# Substitutions in an antibody Fv directed at a PadR-domain protein

The target is a transcription regulator PadR N-terminal domain-containing protein: MSIQVSSELLDGMVLALLKREDMYGYIITNRIAESVSISVSTMYPVLRRLTTAGLLETYDKPFQGRNRRYYRITVAGRMKLVEILKDWEQYKISLDEILYPKNEKHHTREGVK

The starting binder is an antibody Fv: VH: QVQLVQSGAEVKKPGSSVKVSCKASGYTFTDYAIHWVRQAPGQGLEWIGYIVILYDEIEYNQKFKDKATITADESTNTAYMELSSLRSEDTAVYYCARSLRGFRYWGQGTLVTVSS VL: DIQMTQSPSTLSASVGDRVTITCSASSSISYIHWYQQKPGKAPKLLIYTTSNLASGVPARFSGSGSGTEFTLTISSLQPDDFATYYCHQTWELPFTFGQGTKVEVK

The predicted pose of the binder on its target:
Amino acid sequence: MSIQVSSELLDGMVLALLKREDMYGYIITNRIAESVSISVSTMYPVLRRLTTAGLLETYDKPFQGRNRRYYRITVAGRMKLVEILKDWEQYKISLDEILYPKNEKHHTREGVK
Amino acid sequence: QVQLVQSGAEVKKPGSSVKVSCKASGYTFTDYAIHWVRQAPGQGLEWIGYIVILYDEIEYNQKFKDKATITADESTNTAYMELSSLRSEDTAVYYCARSLRGFRYWGQGTLVTVSS
Amino acid sequence: DIQMTQSPSTLSASVGDRVTITCSASSSISYIHWYQQKPGKAPKLLIYTTSNLASGVPARFSGSGSGTEFTLTISSLQPDDFATYYCHQTWELPFTFGQGTKVEVK
């Protein structure tokens, strides 16, 4: 699959995953990579940007002598996700009208003019 | 061409330790996780853990958290796994492998034999 | 932990047979991967994300499933296909493999 995913859709995918449960960076990346072609170096800046924008927050949990950084969606992040889903729905409708012409009018037996 | 080249076979005595290396080439080392997987003689595959440099994440299967220590050296594109307090049941082939979308690239395996 | 259970553990088959291997997860997951392994060799990725053929894998291999039940199918077994097959989940830690299915000459 060679269709590229916009940064807005990557943002939406991250926010949607984190709406369900808090996750750390590799698990977010691993789950999104199953749907779209991305790498750690693609996802790391996305997580940083969403955190800087206040759509995510982080906390550390002690684990095996190290801290494991979890990401959590904020109230602002949930509001942004609603906006992205609305925009995505409109985008799908508009794109499908171009990619899949609905009405091919063939008037052979019904009144060809 | 993506390659993962592991260090050679080791024969160790019980109670000692071993450090297996996995040198990566043909891709940007920080783009993907390096995983470690073991296979005891005649047995199936067991996931040990992974390292992801950009996230500063190292995760272990609980079975191996007191046995294995995973590290990496970004300057040499090399991941390492150290096994401590070796016992005979640690005898296995140890593989490194690269994510994502399944483990597409594997090292050739390193046989670690623990015998008295 | 999500346990992955393969069925059957061993399968005797002839060249040309349709071979089906199943993999059951102890709880619902969104996808799995399949590997082929021959003696003395590292595993080779066959199918990623349930149904996508890895590069260079013959079209006779296919994967399907969802939730807790997944299958690997070889539509017409070839001599090169006698090997051990593993399913693998990477949905949640710890990542786990099935116990393997050995496909051997009948």

Heavy- and light-chain residues carry the prefixes H: and L:, and target residues carry none. Numbering is sequential along each chain. The site comprises helical residues, including Y26, N30, R31, A33, E34, V40, S41 and Y44, loop residues such as Y24, S37, S39 and Q64, and strand residues F63, R66 and R68.

All structures, and all judgements of whether binding rises, falls or holds, are computed rather than measured. Each mutant is built on and compared with the template, the best design so far.

## H:Y50→S + H:Y55→L

In the starting design, H:Y50 rests against Y26, while H:Y55 contacts G25, Y26, V40, Y44 and L47 and hydrogen-bonds to T29. If serine and leucine replace them, binding is expected to be far poorer. No reliable complex emerges, so the loss of aromatic packing is only a plausible cause.

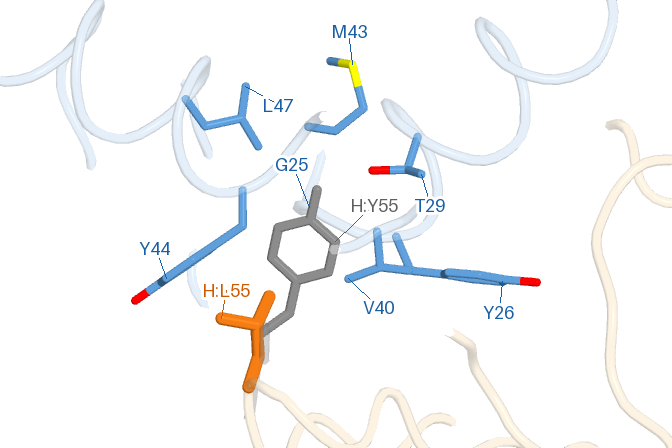
H:Y55→L, overlaid on the template's pose near Y26, T29 and Y44, with the old side chain gray, the new orange and target residues blue. Here and below, any dashes link polar atoms that lie close in one sampled model; the discussion ignores those that don't recur across predictions.

## H:A33→D + H:R101→E

H:A33 touches Y26, and H:R101 lies against target A33, hydrogen-bonding to its backbone. The predicted effect of making both acidic is stronger binding, and this mutant becomes the template. H:D33 hydrogen-bonds to Y26 and contacts V40, while H:E101 forms a backbone hydrogen bond with E34. Elsewhere, H:E57 bonds to Y44 and H:Y60 to Q64. This wider polar network may explain the gain, although neither substitution is isolated.

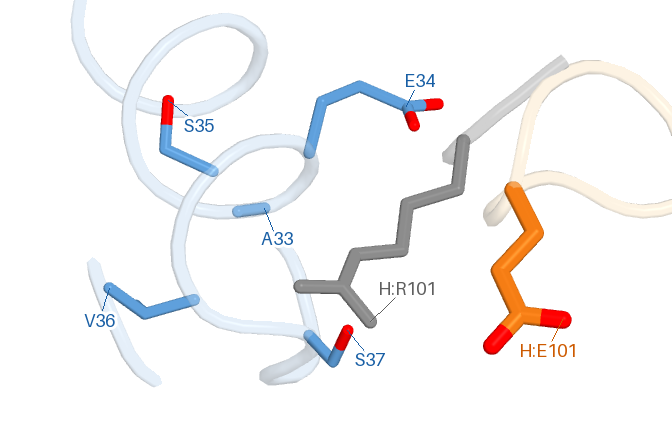
H:R101→E beside target A33, E34 and S37.

## H:Y55→L + L:Y31→E

H:Y55 now lies against S41 and Y44, and L:Y31 against E34. Exchanging these tyrosines for leucine and glutamate is predicted to hurt binding severely. The complex cannot be modelled confidently, but lost ring surface and repulsion from E34 could both contribute.

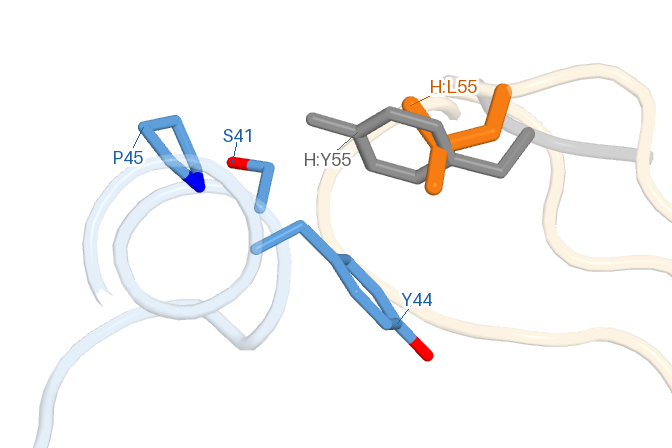
H:Y55→L near S41, Y44 and P45.

## H:Y50→L + L:L93→G

H:Y50 and L:L93 both touch Y26, and the latter also meets Y24. Once leucine and glycine are introduced, the modelled interaction weakens. H:L50 still reaches Y26, but L:G93 only grazes I27, and H:H35 loses its hydrogen bond to Y26. A looser fit around that tyrosine is a reasonable explanation.

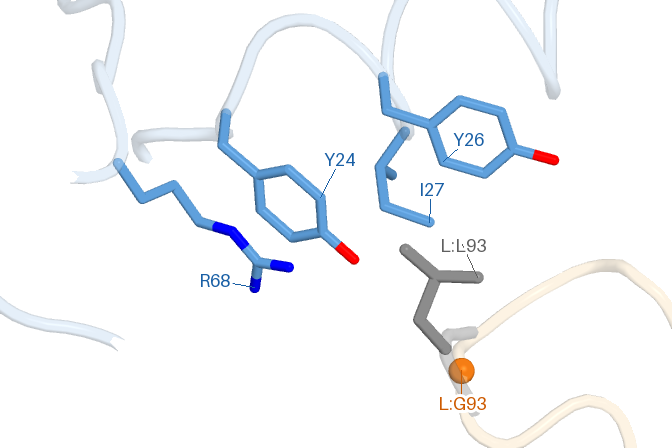
L:L93→G near Y24, Y26 and I27.

## H:L100→V + L:H33→Y

H:L100 covers target A33 and E34, while L:H33 scarcely reaches E34. If valine and tyrosine take their places, binding is expected to be poorer. H:V100 keeps both contacts and adds S37, and L:Y33 hydrogen-bonds to E34. These local gains do not explain the result, though packing is lost between H:Y60 and Q64 and between L:L93 and Y26.

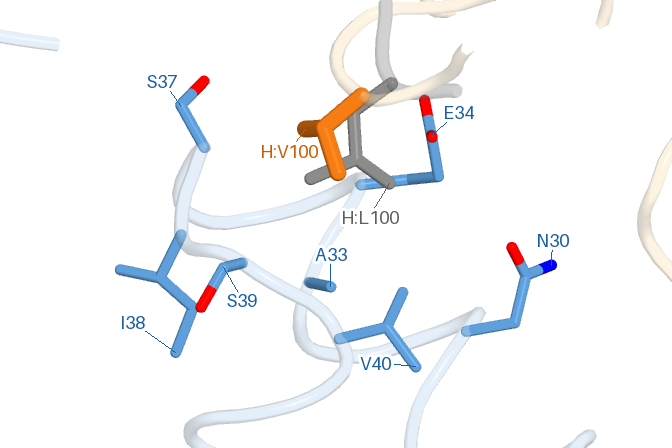
H:L100→V beside target A33, E34 and S37.

## H:Y32→K + H:D33→T

H:Y32 rests on S39, and H:D33 hydrogen-bonds to Y26 and touches V40. The predicted effect of lysine and threonine here is much weaker binding. No dependable pose is found; removing the carboxylate that engages Y26 while adding a neighbouring positive charge may disrupt this loop's fit.

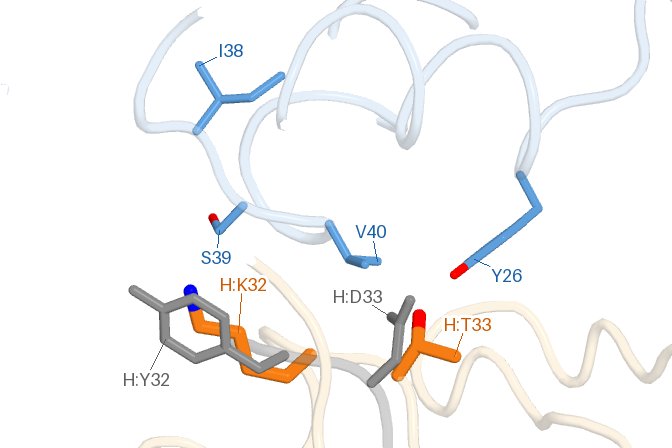
H:Y32→K and H:D33→T near Y26, S39 and V40.

## H:D33→A + H:E57→D

H:D33 and H:E57 hydrogen-bond to Y26 and Y44, respectively. Restoring alanine at the first and shortening the second to aspartate is predicted to hurt binding greatly. The binding mode is uncertain, but an alanine side chain cannot accept a bond from the Y26 hydroxyl, which suggests one cause.

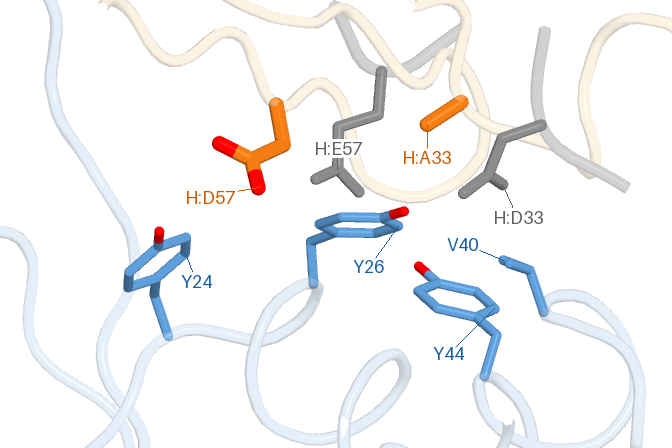
H:D33→A and H:E57→D near Y26, V40 and Y44.

## H:H35→L + H:Y50→Q

H:H35 hydrogen-bonds to Y26, and H:Y50 lies against it. Once leucine and glutamine are introduced, the computed interaction weakens sharply. H:Q50 touches and hydrogen-bonds to Y26, but H:L35 makes no lasting contact, and links to F63 and Q64 are lost. A relocated hydrogen bond apparently cannot replace the original histidine and tyrosine pair.

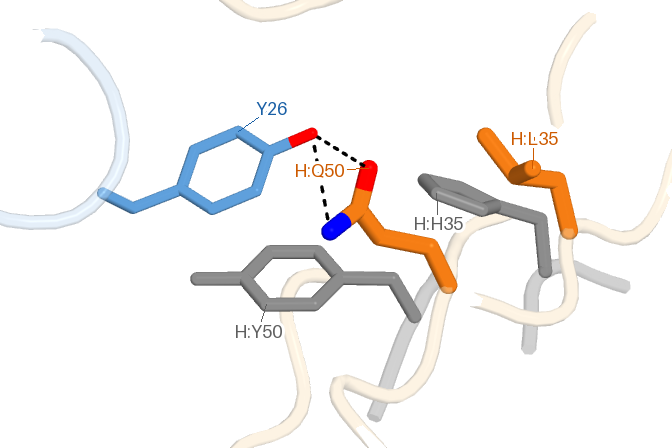
H:H35→L and H:Y50→Q around Y26.

## H:E57→D + H:L100→P

H:E57 bonds to Y44, and H:L100 contacts target A33 and E34. If aspartate and proline are substituted, binding is expected to be better, and both are carried into the new template. Those contacts survive, while H:E101 gains a hydrogen bond to S37 and L:T90 one to E34. Proline may hold CDR-H3 in a favorable shape, though the credit cannot be divided. The tolerance of H:D57 here points to H:D33→A as the probable liability in their earlier pairing.

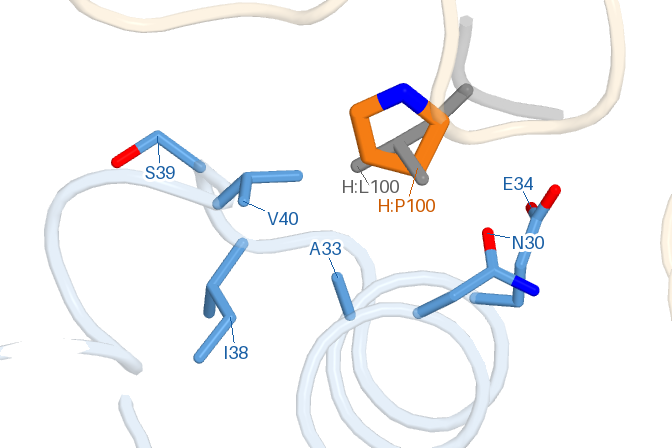
H:L100→P near target N30, A33 and E34.

## H:D31→Q + H:G102→K

H:D31 and H:G102 make backbone hydrogen bonds with S41 and E34, respectively. The computed effect of glutamine and lysine is much weaker binding. H:Q31 bonds to the V40 backbone instead, and H:K102 forms a salt bridge with E34, but H:Y32, H:E59 and H:P100 lose packing against S39, R68 and E34. The new charge pair may come at the expense of overall fit.

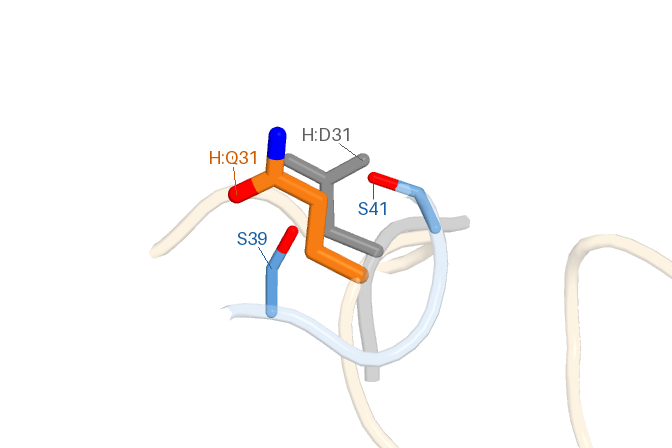
H:D31→Q beside S39 and S41.

## H:T30→S + H:S99→G

H:T30 only brushes S41, as H:S99 does Y26. Trimming them to serine and glycine is predicted to leave binding about the same, so the template is kept. H:S30 remains marginal and H:G99 has no stable contact, suggesting that neither original side chain contributes much.

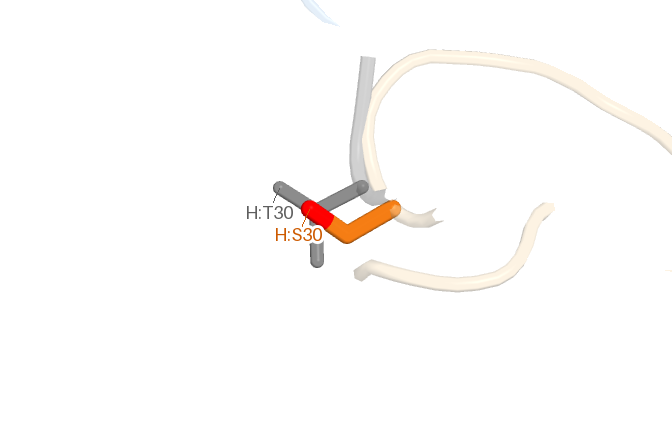
H:T30→S, with no target residue close enough to draw.

## H:I53→P + H:I58→T

H:I53 has no persistent partner on the target, and H:I58 grazes R66. Once proline and threonine are introduced, the modelled interaction persists essentially unaltered, and neither is retained. H:P53 stays out of contact, while H:T58 hydrogen-bonds to R66, a gain perhaps offset by lost packing at R68 and Y26.

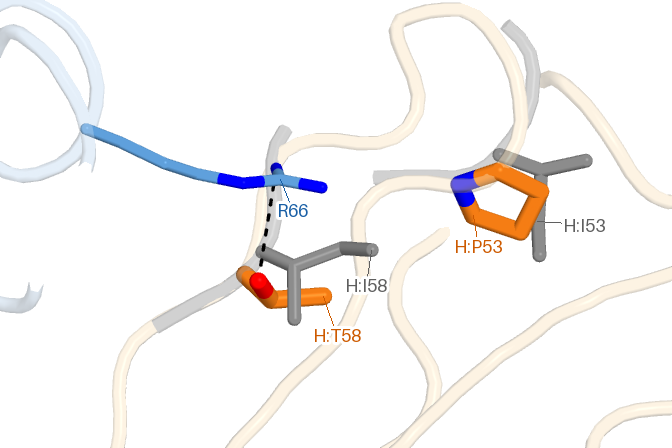
H:I53→P and H:I58→T, shown with R66.

## H:G102→V + L:L93→I

H:G102 bonds through its backbone to E34, and L:L93 lies against Y24 and Y26. If valine and isoleucine replace them, binding is expected to be far poorer. No trustworthy pose results. The earlier mutant replacing H:G102 also fares badly, hinting that a side chain fits poorly there, although each mutant carries a second substitution.

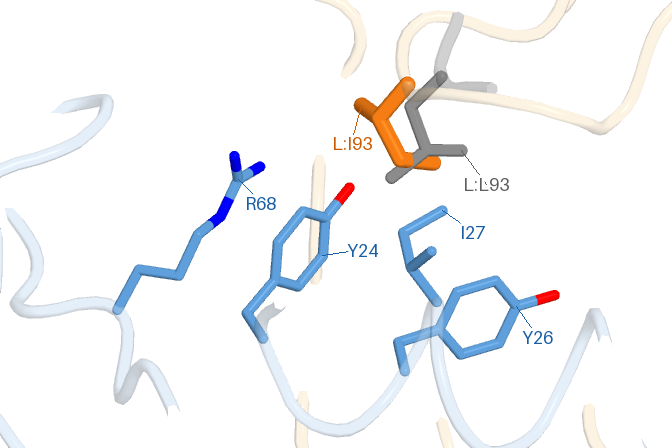
L:L93→I near Y24, Y26 and I27.

## L:Y48→L + L:F95→I

The framework residue L:Y48 skims M1 and S37, while L:F95 sits against Y26. With these rings replaced by leucine and isoleucine, the predicted effect is weaker binding. L:L48 has no steady contact, L:I95 hardly reaches Y26, and the bonds from H:D33 to Y26 and H:D57 to Y44 disappear. The phenylalanine may help position Y26 for its other partners.

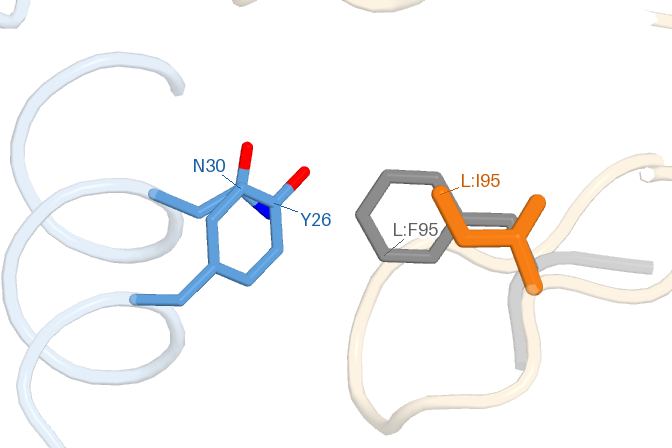
L:F95→I beside Y26 and N30.

## H:Y32→L + L:Y48→A

H:Y32 contacts S39, and L:Y48 lies at the fringe near M1 and S37. Changing them to leucine and alanine is predicted to hurt binding. Neither new residue holds a contact, and H:D33 again loses its bond to Y26. A new salt bridge between H:D56 and R66 seems insufficient compensation.

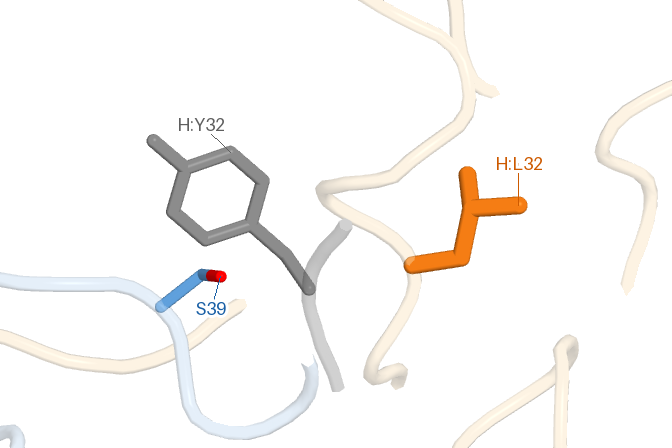
H:Y32→L near S39.

## H:D33→F + H:Y50→L

H:D33 bonds to Y26 and touches V40, while H:Y50 flanks Y26. Once phenylalanine and leucine are introduced, the predicted interaction weakens greatly. H:F33 spreads across Y26, T29, N30 and V40, and H:L50 still meets Y26. However, the aspartate's hydrogen bond is gone, as are those from H:H35 to Y26 and H:D57 to Y44. Nonpolar bulk appears a poor replacement for partners to these tyrosine hydroxyls.

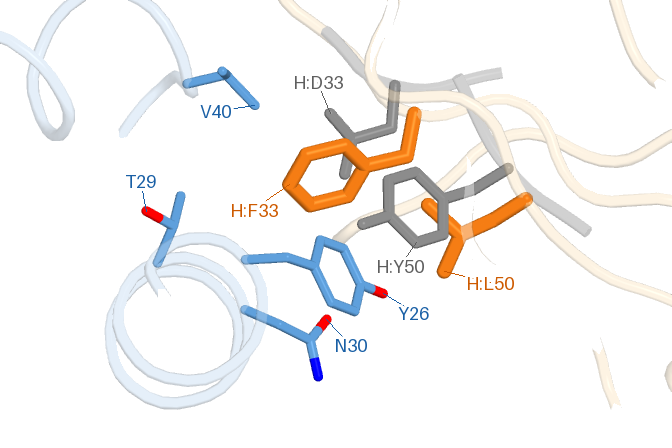
H:D33→F and H:Y50→L near Y26, T29, N30 and V40.

## H:D33→A + H:E101→R

H:D33 engages Y26 and V40, and H:E101 hydrogen-bonds to E34 and S37. If the starting alanine and arginine are restored, binding is expected to be far poorer. H:A33 merely touches Y26, while H:R101 keeps the E34 bond but trades S37 for the I38 backbone. H:Y55 regains earlier contacts, yet H:H35 and H:D57 lose their bonds to Y26 and Y44, again suggesting that this polar network matters.

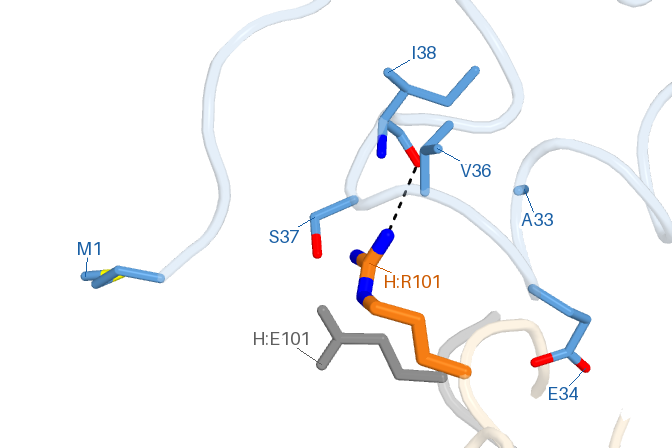
H:E101→R near E34, S37 and I38.

## The resulting design and what the target favors

The best design carries H:A33→D + H:E57→D + H:L100→P + H:R101→E: VH: QVQLVQSGAEVKKPGSSVKVSCKASGYTFTDYDIHWVRQAPGQGLEWIGYIVILYDDIEYNQKFKDKATITADESTNTAYMELSSLRSEDTAVYYCARSPEGFRYWGQGTLVTVSS VL: DIQMTQSPSTLSASVGDRVTITCSASSSISYIHWYQQKPGKAPKLLIYTTSNLASGVPARFSGSGSGTEFTLTISSLQPDDFATYYCHQTWELPFTFGQGTKVEVK

It is predicted to bind far better than the starting Fv, with moderate confidence in the modelled interface.

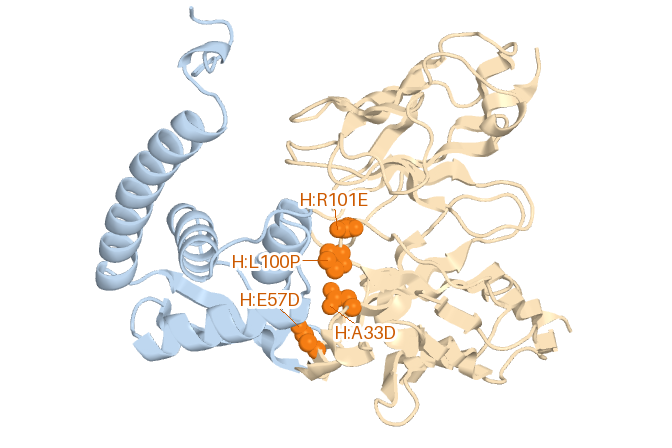
The final complex, with the target pale blue, the binder pale orange and the substituted side chains as orange spheres.

The predictions favor a binder that surrounds Y26 with both polar and nonpolar partners: H:D33 and H:H35 for hydrogen bonds, and H:Y50, L:L93 and L:F95 for packing. Y44 similarly suits a ring at H:Y55 and a carboxylate at H:D57. Along target A33, E34 and S37, the preferred CDR-H3 has H:P100, H:E101 and H:G102, supported by L:Y31 against E34 and H:Y32 against S39. H:T30, H:I53, H:I58 and H:S99 appear more tolerant.

Because substitutions come in pairs, these assignments remain inferences. The predictions disfavor removing interface aromatics, replacing H:D33 or adding a side chain at H:G102. They also disfavor extra packing or salt bridges gained at the cost of the hydrogen bonds to Y26 and Y44.